# Nanobody recognition of an Anoxybacillus HMA domain-containing protein

Target, an HMA domain-containing protein from Anoxybacillus: MSEATFFVTEAVSQQPIQQIEQLLNSLEGVERVLIDTADGEIKVEFDDKKISKEQMMITLQQHHFHIQ

Starting nanobody, numbered sequentially: EVQLVESGGGVVQPGGSLRLSCAASGFTVSDAAMYWYRQAAGIERELIAAINTRGFIYYVDSVKGRFTISRDNSENTMYLQMNSLRAEDTGLYYCARAPSLFLERGRGIDDLISWGQGTLVTVSS

Predicted starting complex, target first:
Amino acid sequence: MSEATFFVTEAVSQQPIQQIEQLLNSLEGVERVLIDTADGEIKVEFDDKKISKEQMMITLQQHHFHIQ
Amino acid sequence: EVQLVESGGGVVQPGGSLRLSCAASGFTVSDAAMYWYRQAAGIERELIAAINTRGFIYYVDSVKGRFTISRDNSENTMYLQMNSLRAEDTGLYYCARAPSLFLERGRGIDDLISWGQGTLVTVSS
Repeated sequence: MSEATFFVTEAVSQQPIQQIEQLLNSLEGVERVLIDTADGEIKVEFDDKKISKEQMMITLQQHHFHIQ
Repeated sequence: EVQLVESGGGVVQPGGSLRLSCAASGFTVSDAAMYWYRQAAGIERELIAAINTRGFIYYVDSVKGRFTISRDNSENTMYLQMNSLRAEDTGLYYCARAPSLFLERGRGIDDLISWGQGTLVTVSS
């Protein structure tokens, strides 16, 4: 079980936060998604045998989210 | 106790400018996500601008390029500079603050927001 952290520019209001949560939770291997409302921090617990941090990053970017 | 006090509202002609202030107490403005909402008569509040603790900024499309959110940590105050005002910008403007907490599984933040009392902006010819 691994943990990754992303900071996403758009995670400043409810709709983008919900979209990010739903998107990441839809990916196989993603176990838990936590989003800090104050700074846009997104913690993801995942199975690194099924998915990588890089794959999650690419997925977010493909959906037009910007990672800092 | 968290308090937010808006000021700077008034009556302006179309094309005019106003700067709104949101004076905060009970927390430091750089330690929270902060928002500007507006509410026109008969309409639900609309988020129009936000700034988070990392300095990331959001604007709704209808105000991009016209409004600028900022904060001044030495005055513990958030600002909204509103330029090129239009009649549809008329409304009650609220500042708001969200606590720092982690959300999961679709939990909303609306119940956790602290609100100011609002300042009225009227754009009329």

Every structure and binding outcome here was computed, and none was measured.

## Trial 1

The binder swaps A33->W, L103->V and D110->W gave a poorer predicted binder, leaving the starting design as the running best. Neither molecule could be placed reliably on the target, so contacts could not explain the difference.

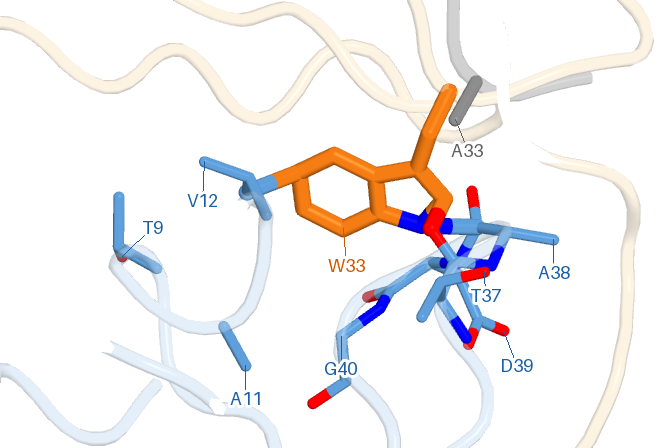
A33->W near target V12, T37 and A38, with the old side chain gray, the new one orange and target residues blue. Here and below, any dashes link polar atoms that lie close in one sampled model; the text follows the consensus of the predictions, so the two can differ.

## Trial 2

With A33->V, Y35->N and R105->H, the design ranked far higher and became the running best. A defined binding mode emerged: in CDR1, V33 rested against target A38 and N35 grazed target V12, while H105 in CDR3 just reached target E21. Valine plausibly supplied a small hydrophobic contact, and removing tyrosine may have relieved crowding, but no swap was tested alone.

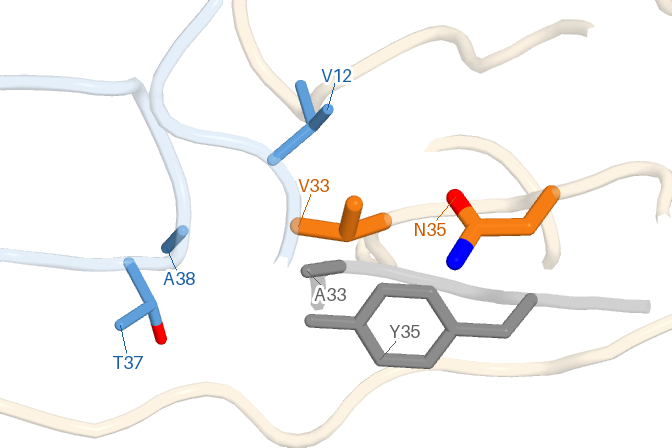
A33->V and Y35->N beside target V12, T37 and A38.

## Trial 3

N35->Y and G108->D made the nanobody far less likely to bind, by the model. Binder N35 had lain at the edge of target V12, and the G108 backbone had hydrogen-bonded to target Q14. The variant lacked a dependable placement, like the earlier designs carrying Y35. This fitted the idea of crowding by tyrosine, although replacing a flexible glycine could also have disturbed CDR3.

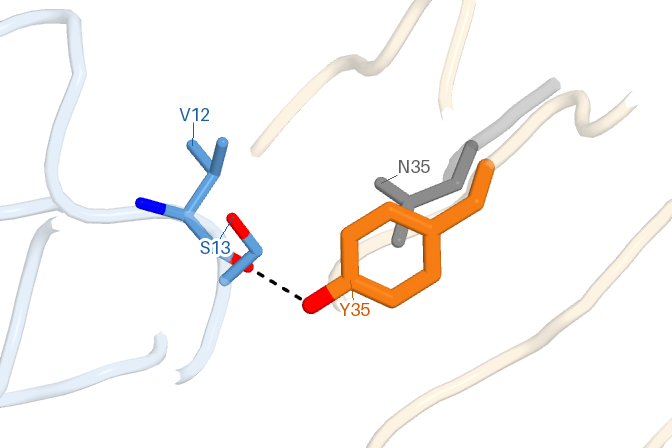
N35->Y beside target V12 and S13.

## Trial 4

Combining L103->Y, H105->Y and G106->M produced a far poorer predicted binder. L103 had lain against target I35 and paired with its backbone, while the G106 backbone had bonded to target Q18 and E21. No convincing complex remained, perhaps because the bulkier CDR3 no longer fitted between the target's strand and helix.

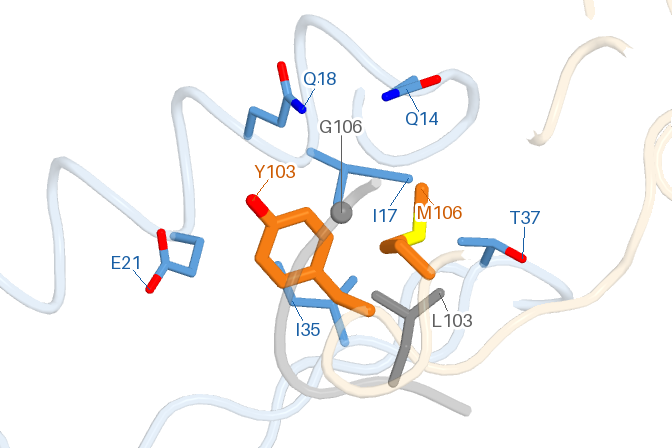
L103->Y and G106->M near target Q18, E21 and I35.

## Trial 5

The variant carrying R54->L, S100->N and L103->A ranked far lower. In CDR2, leucine still touched target D39 but gave up arginine's salt bridge to it and contact with target F7. Binder A103 lost the backbone pairing with target I35, and binder F56 and F102 also shed contacts. New hydrogen bonds from the N100 backbone to target T37 apparently could not compensate.

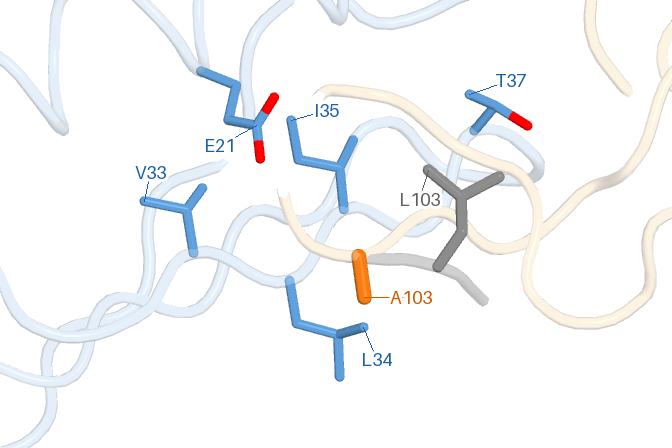
L103->A near target E21, V33, L34 and I35.

## Trial 6

After N52->A, H105->F and G106->R, binding was far less likely, by the model, and the nanobody's position became uncertain. Alanine removed the amide through which N52 had bonded to the backbone of target D39. Arginine may also have been too large where G106 had approached the target helix.

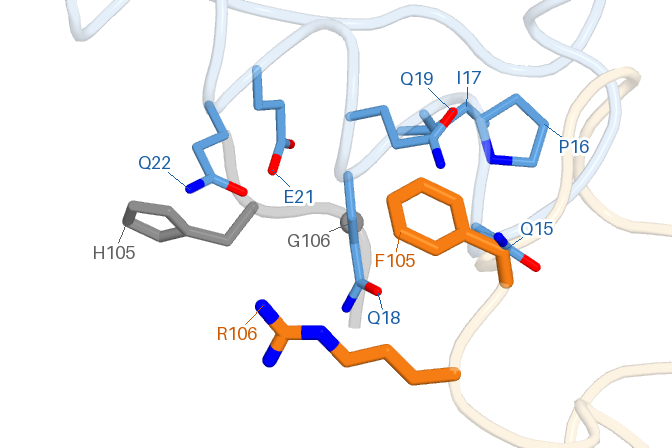
G106->R and H105->F, laid onto the earlier pose near target Q18, E21 and Q22.

## Trial 7

F102->Y and L103->V yielded a better predicted binder, which became the running best. F102 had spanned target L34, I35 and D36, whereas tyrosine, with its added hydroxyl, concentrated on D36 and hydrogen-bonded to it. V103 gave up leucine's packing on target I35 but kept the backbone pairing, suggesting that this mattered more than a long side chain. The contribution of each swap remained unresolved.

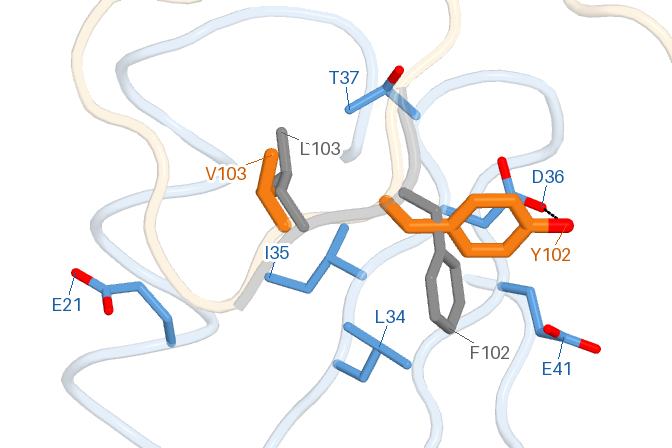
L103->V and F102->Y along target L34, I35 and D36.

## Trial 8

With F56->Q and S100->R, the design ranked far below the running best. F56 had lain against target F7 and Q68, and S100 against target A38, but the variant had no trustworthy placement. Losing an aromatic contact or forcing arginine into a tight space could each have been responsible.

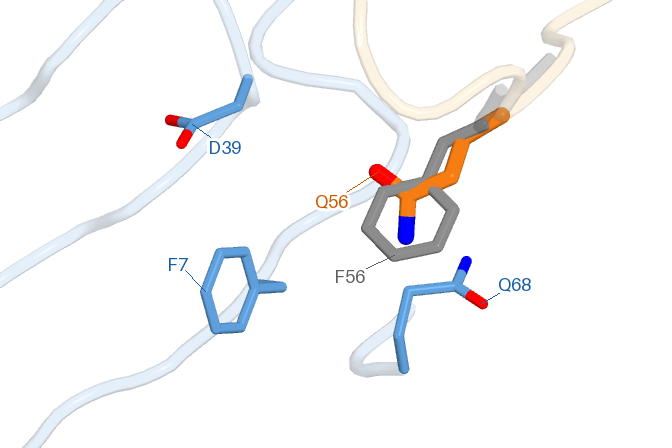
F56->Q near target F7, D39 and Q68.

## Trial 9

T53->R, Y58->E and D110->Y resulted in a far poorer predicted binder. R53 gained a salt bridge to target D39 but lost threonine's side-chain hydrogen bond and packing at target A38. E58 put a negative charge beside target E10, where tyrosine had packed, and probably caused repulsion. Y110 kept none of aspartate's contacts with target Q14.

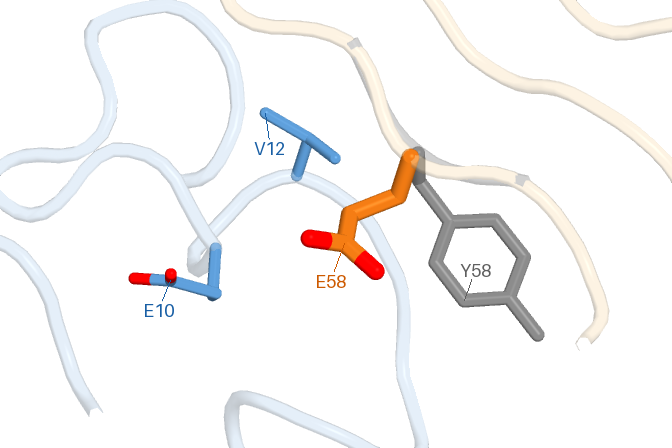
Y58->E near target E10 and V12, with the old binder laid onto the new pose.

## Trial 10

The nanobody with R54->I and L101->H was far less likely to bind, by the model. Like leucine before it, I54 touched target D39 but could not pair with its charge. H101 lost the backbone hydrogen bonds that L101 had made to target T37, and binder N52 let go of target D39, suggesting a wider shift of the interface.

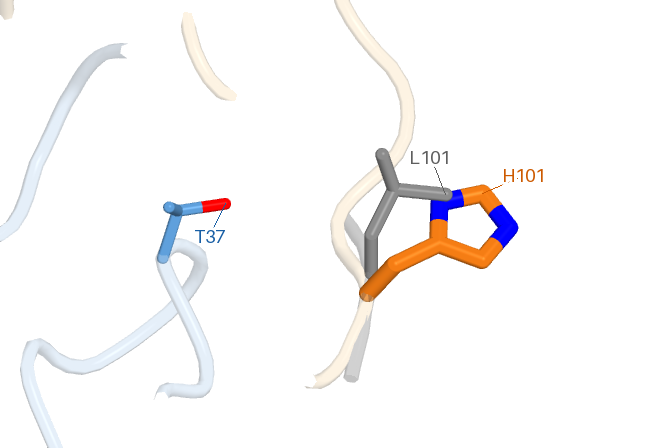
L101->H beside target T37.

## Trial 11

I57->H with G106->T ranked far lower. Binder position 57 only brushed target T9 with either residue. T106 turned glycine's now faint contacts into packing on target I17 and Q18 and hydrogen bonds to Q18 and E21. However, binder R54 lost its salt bridge to target D39, and Y102 its hydrogen bond to target D36. A closer fit at the helix may have cost alignment elsewhere.

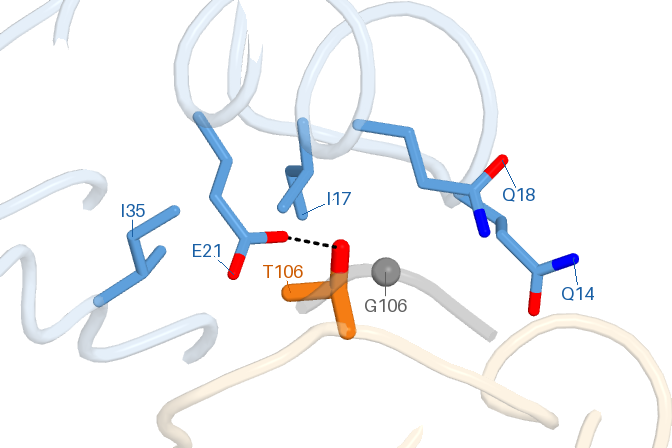
G106->T near target I17, Q18 and E21.

## Trial 12

V33->K, R54->N and L101->Y gave a far poorer predicted binder, with no reliable docking geometry. Lysine introduced a long, charged side chain where binder V33 had met the methyl group of target A38. N54 lacked the charge that complemented target D39, and Y101 may have upset the backbone pairing with target T37.

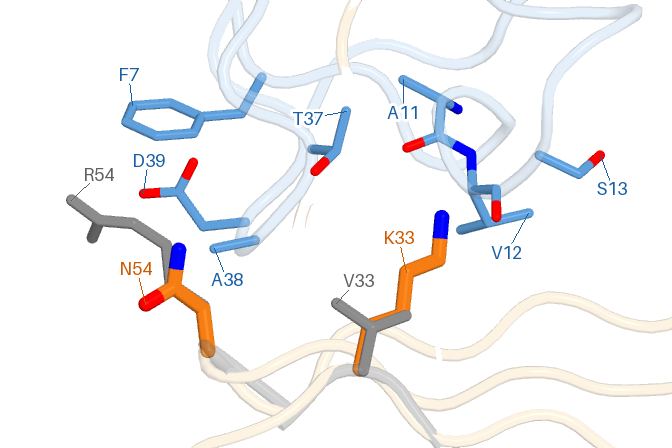
V33->K and R54->N, laid onto the earlier pose near target F7, V12, A38 and D39.

## Trial 13

A98->S, E104->D and R107->Y made binding more likely, by the model, and all three entered the running best. Serine's hydroxyl bonded to the backbone of target V12, where alanine had made no lasting contact. The shorter D104 lost glutamate's salt bridge to target R32, and Y107, like arginine, only skimmed target Q14 and Q18.

Elsewhere, binder Y58, Y102 and I109 gained packing on target T9, I35 and S13, respectively, while the hydrogen bond to target D36 and some of those to Q14 disappeared. The serine bond and the added packing may together have outweighed these losses.

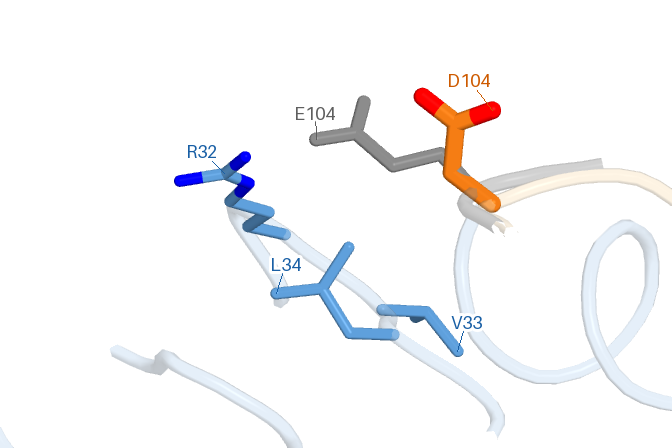
E104->D near target R32, V33 and L34.

## Trial 14

Introducing F56->N, S100->G and Y102->R left the design ranked lower. N56 retained contact with target Q68 but lost F7, and G100 scarcely reached target A38, where serine had packed. R102 formed a salt bridge with target D36 but abandoned the ring's contacts with target L34 and I35. The bridge between binder R54 and target D39 also broke, so the new charge pair seemed a poor exchange.

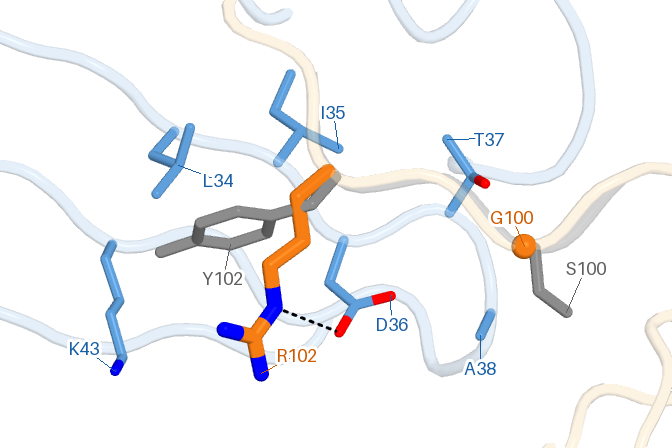
Y102->R and S100->G near target L34, I35, D36 and A38.

## Trial 15

V33->I, N52->Q and T53->I made a far poorer predicted binder that could not be placed with confidence. Binder V33 had sat against target V12 and A38, while the N52 and T53 side chains had bonded to the target backbone at D39 and A38. Each swap added bulk, and I53 removed a hydroxyl, suggesting that this patch required closely matched size and hydrogen-bond geometry.

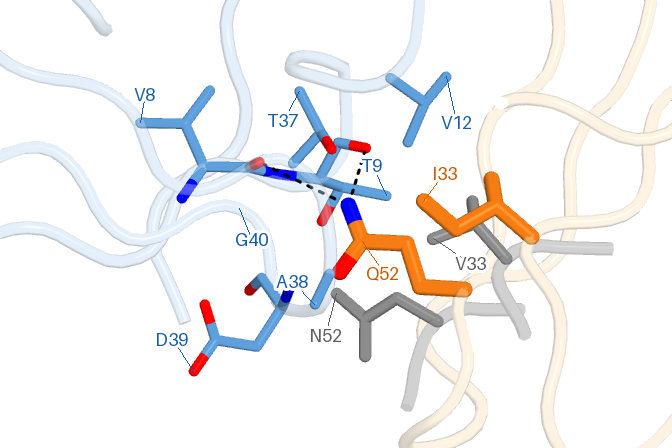
N52->Q and V33->I near target V12, A38 and D39.

## Trial 16

With S100->D, Y102->D and D110->S, the nanobody was far less likely to bind, by the model. The former residues had contacted target A38, the L34 to D36 strand and Q14, respectively, but no clear binding mode survived. The new aspartates were probably repelled by target D36 and D39, compounding the loss of the aromatic ring.

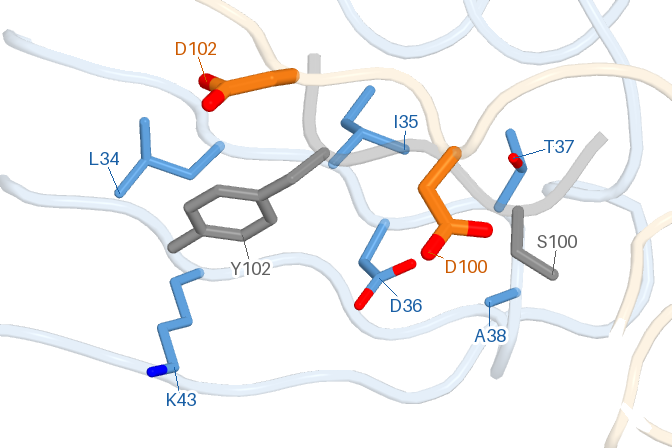
Y102->D and S100->D near target L34, D36 and A38.

## Trial 17

The combination of L101->Q, Y102->F and V103->R ranked far lower. Backbone pairing with target T37 and I35 persisted, Q101 and R103 both packed against T37, and R103 gained a salt bridge to target E21. Against this, F102 retained only target D36, and binder V33 and Y58 lost target V12 and T9. Binder R54 again lost its salt bridge, suggesting that local gains had displaced the other loops.

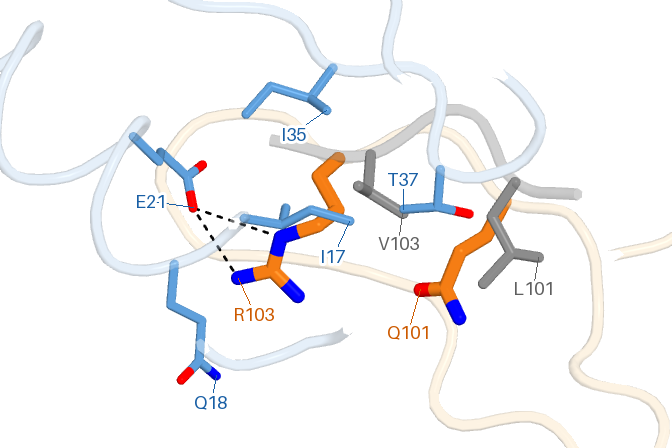
V103->R and L101->Q near target E21, I35 and T37.

## What the predictions favored

The best design overall came from trial 13 and ranked far above the start, with a moderately confident predicted interface. It carried A33->V, Y35->N, A98->S, F102->Y, L103->V, E104->D, R105->H and R107->Y.

Final nanobody: EVQLVESGGGVVQPGGSLRLSCAASGFTVSDAVMNWYRQAAGIERELIAAINTRGFIYYVDSVKGRFTISRDNSENTMYLQMNSLRAEDTGLYYCARSPSLYVDHGYGIDDLISWGQGTLVTVSS

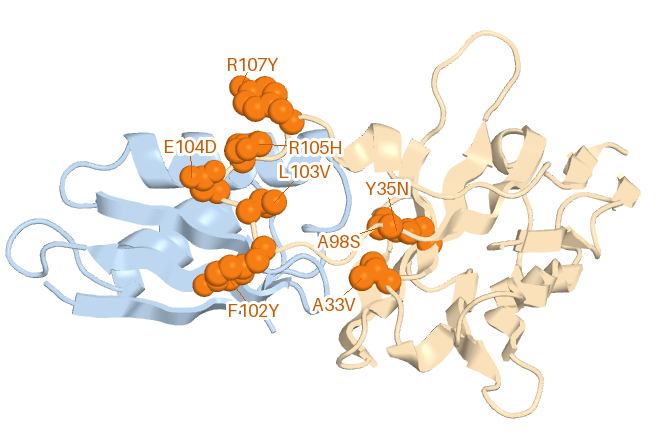
The final complex, with the target pale blue, the binder pale orange and side chains changed from the start as orange spheres.

Because swaps came in groups, preferences at single positions remained inferences. The predictions favored a CDR3 whose backbone paired with target T37 and I35 through L101 and V103, with an aromatic ring at 102 lying along that strand. Small serines suited binder positions 98 and 100, while G108, I109 and D110 held the region around target Q14.

Around target V12, A38 and D39, the favored binder residues were compact: valine at 33, asparagine at 35, and the short hydrogen-bonding side chains of N52 and T53. Aromatic F56 and Y58 covered target F7, Q68, T9 and E10. Binder R54 supplied the positive partner for target D39, and every variant that lost this bridge ranked lower, whereas the bridge to target R32 appeared expendable.

The predictions disfavored combinations that put bulky residues at binder positions 33, 35, 100 or 106, or acids near target E10 and D36. New salt bridges did not rescue designs that gave up established contacts.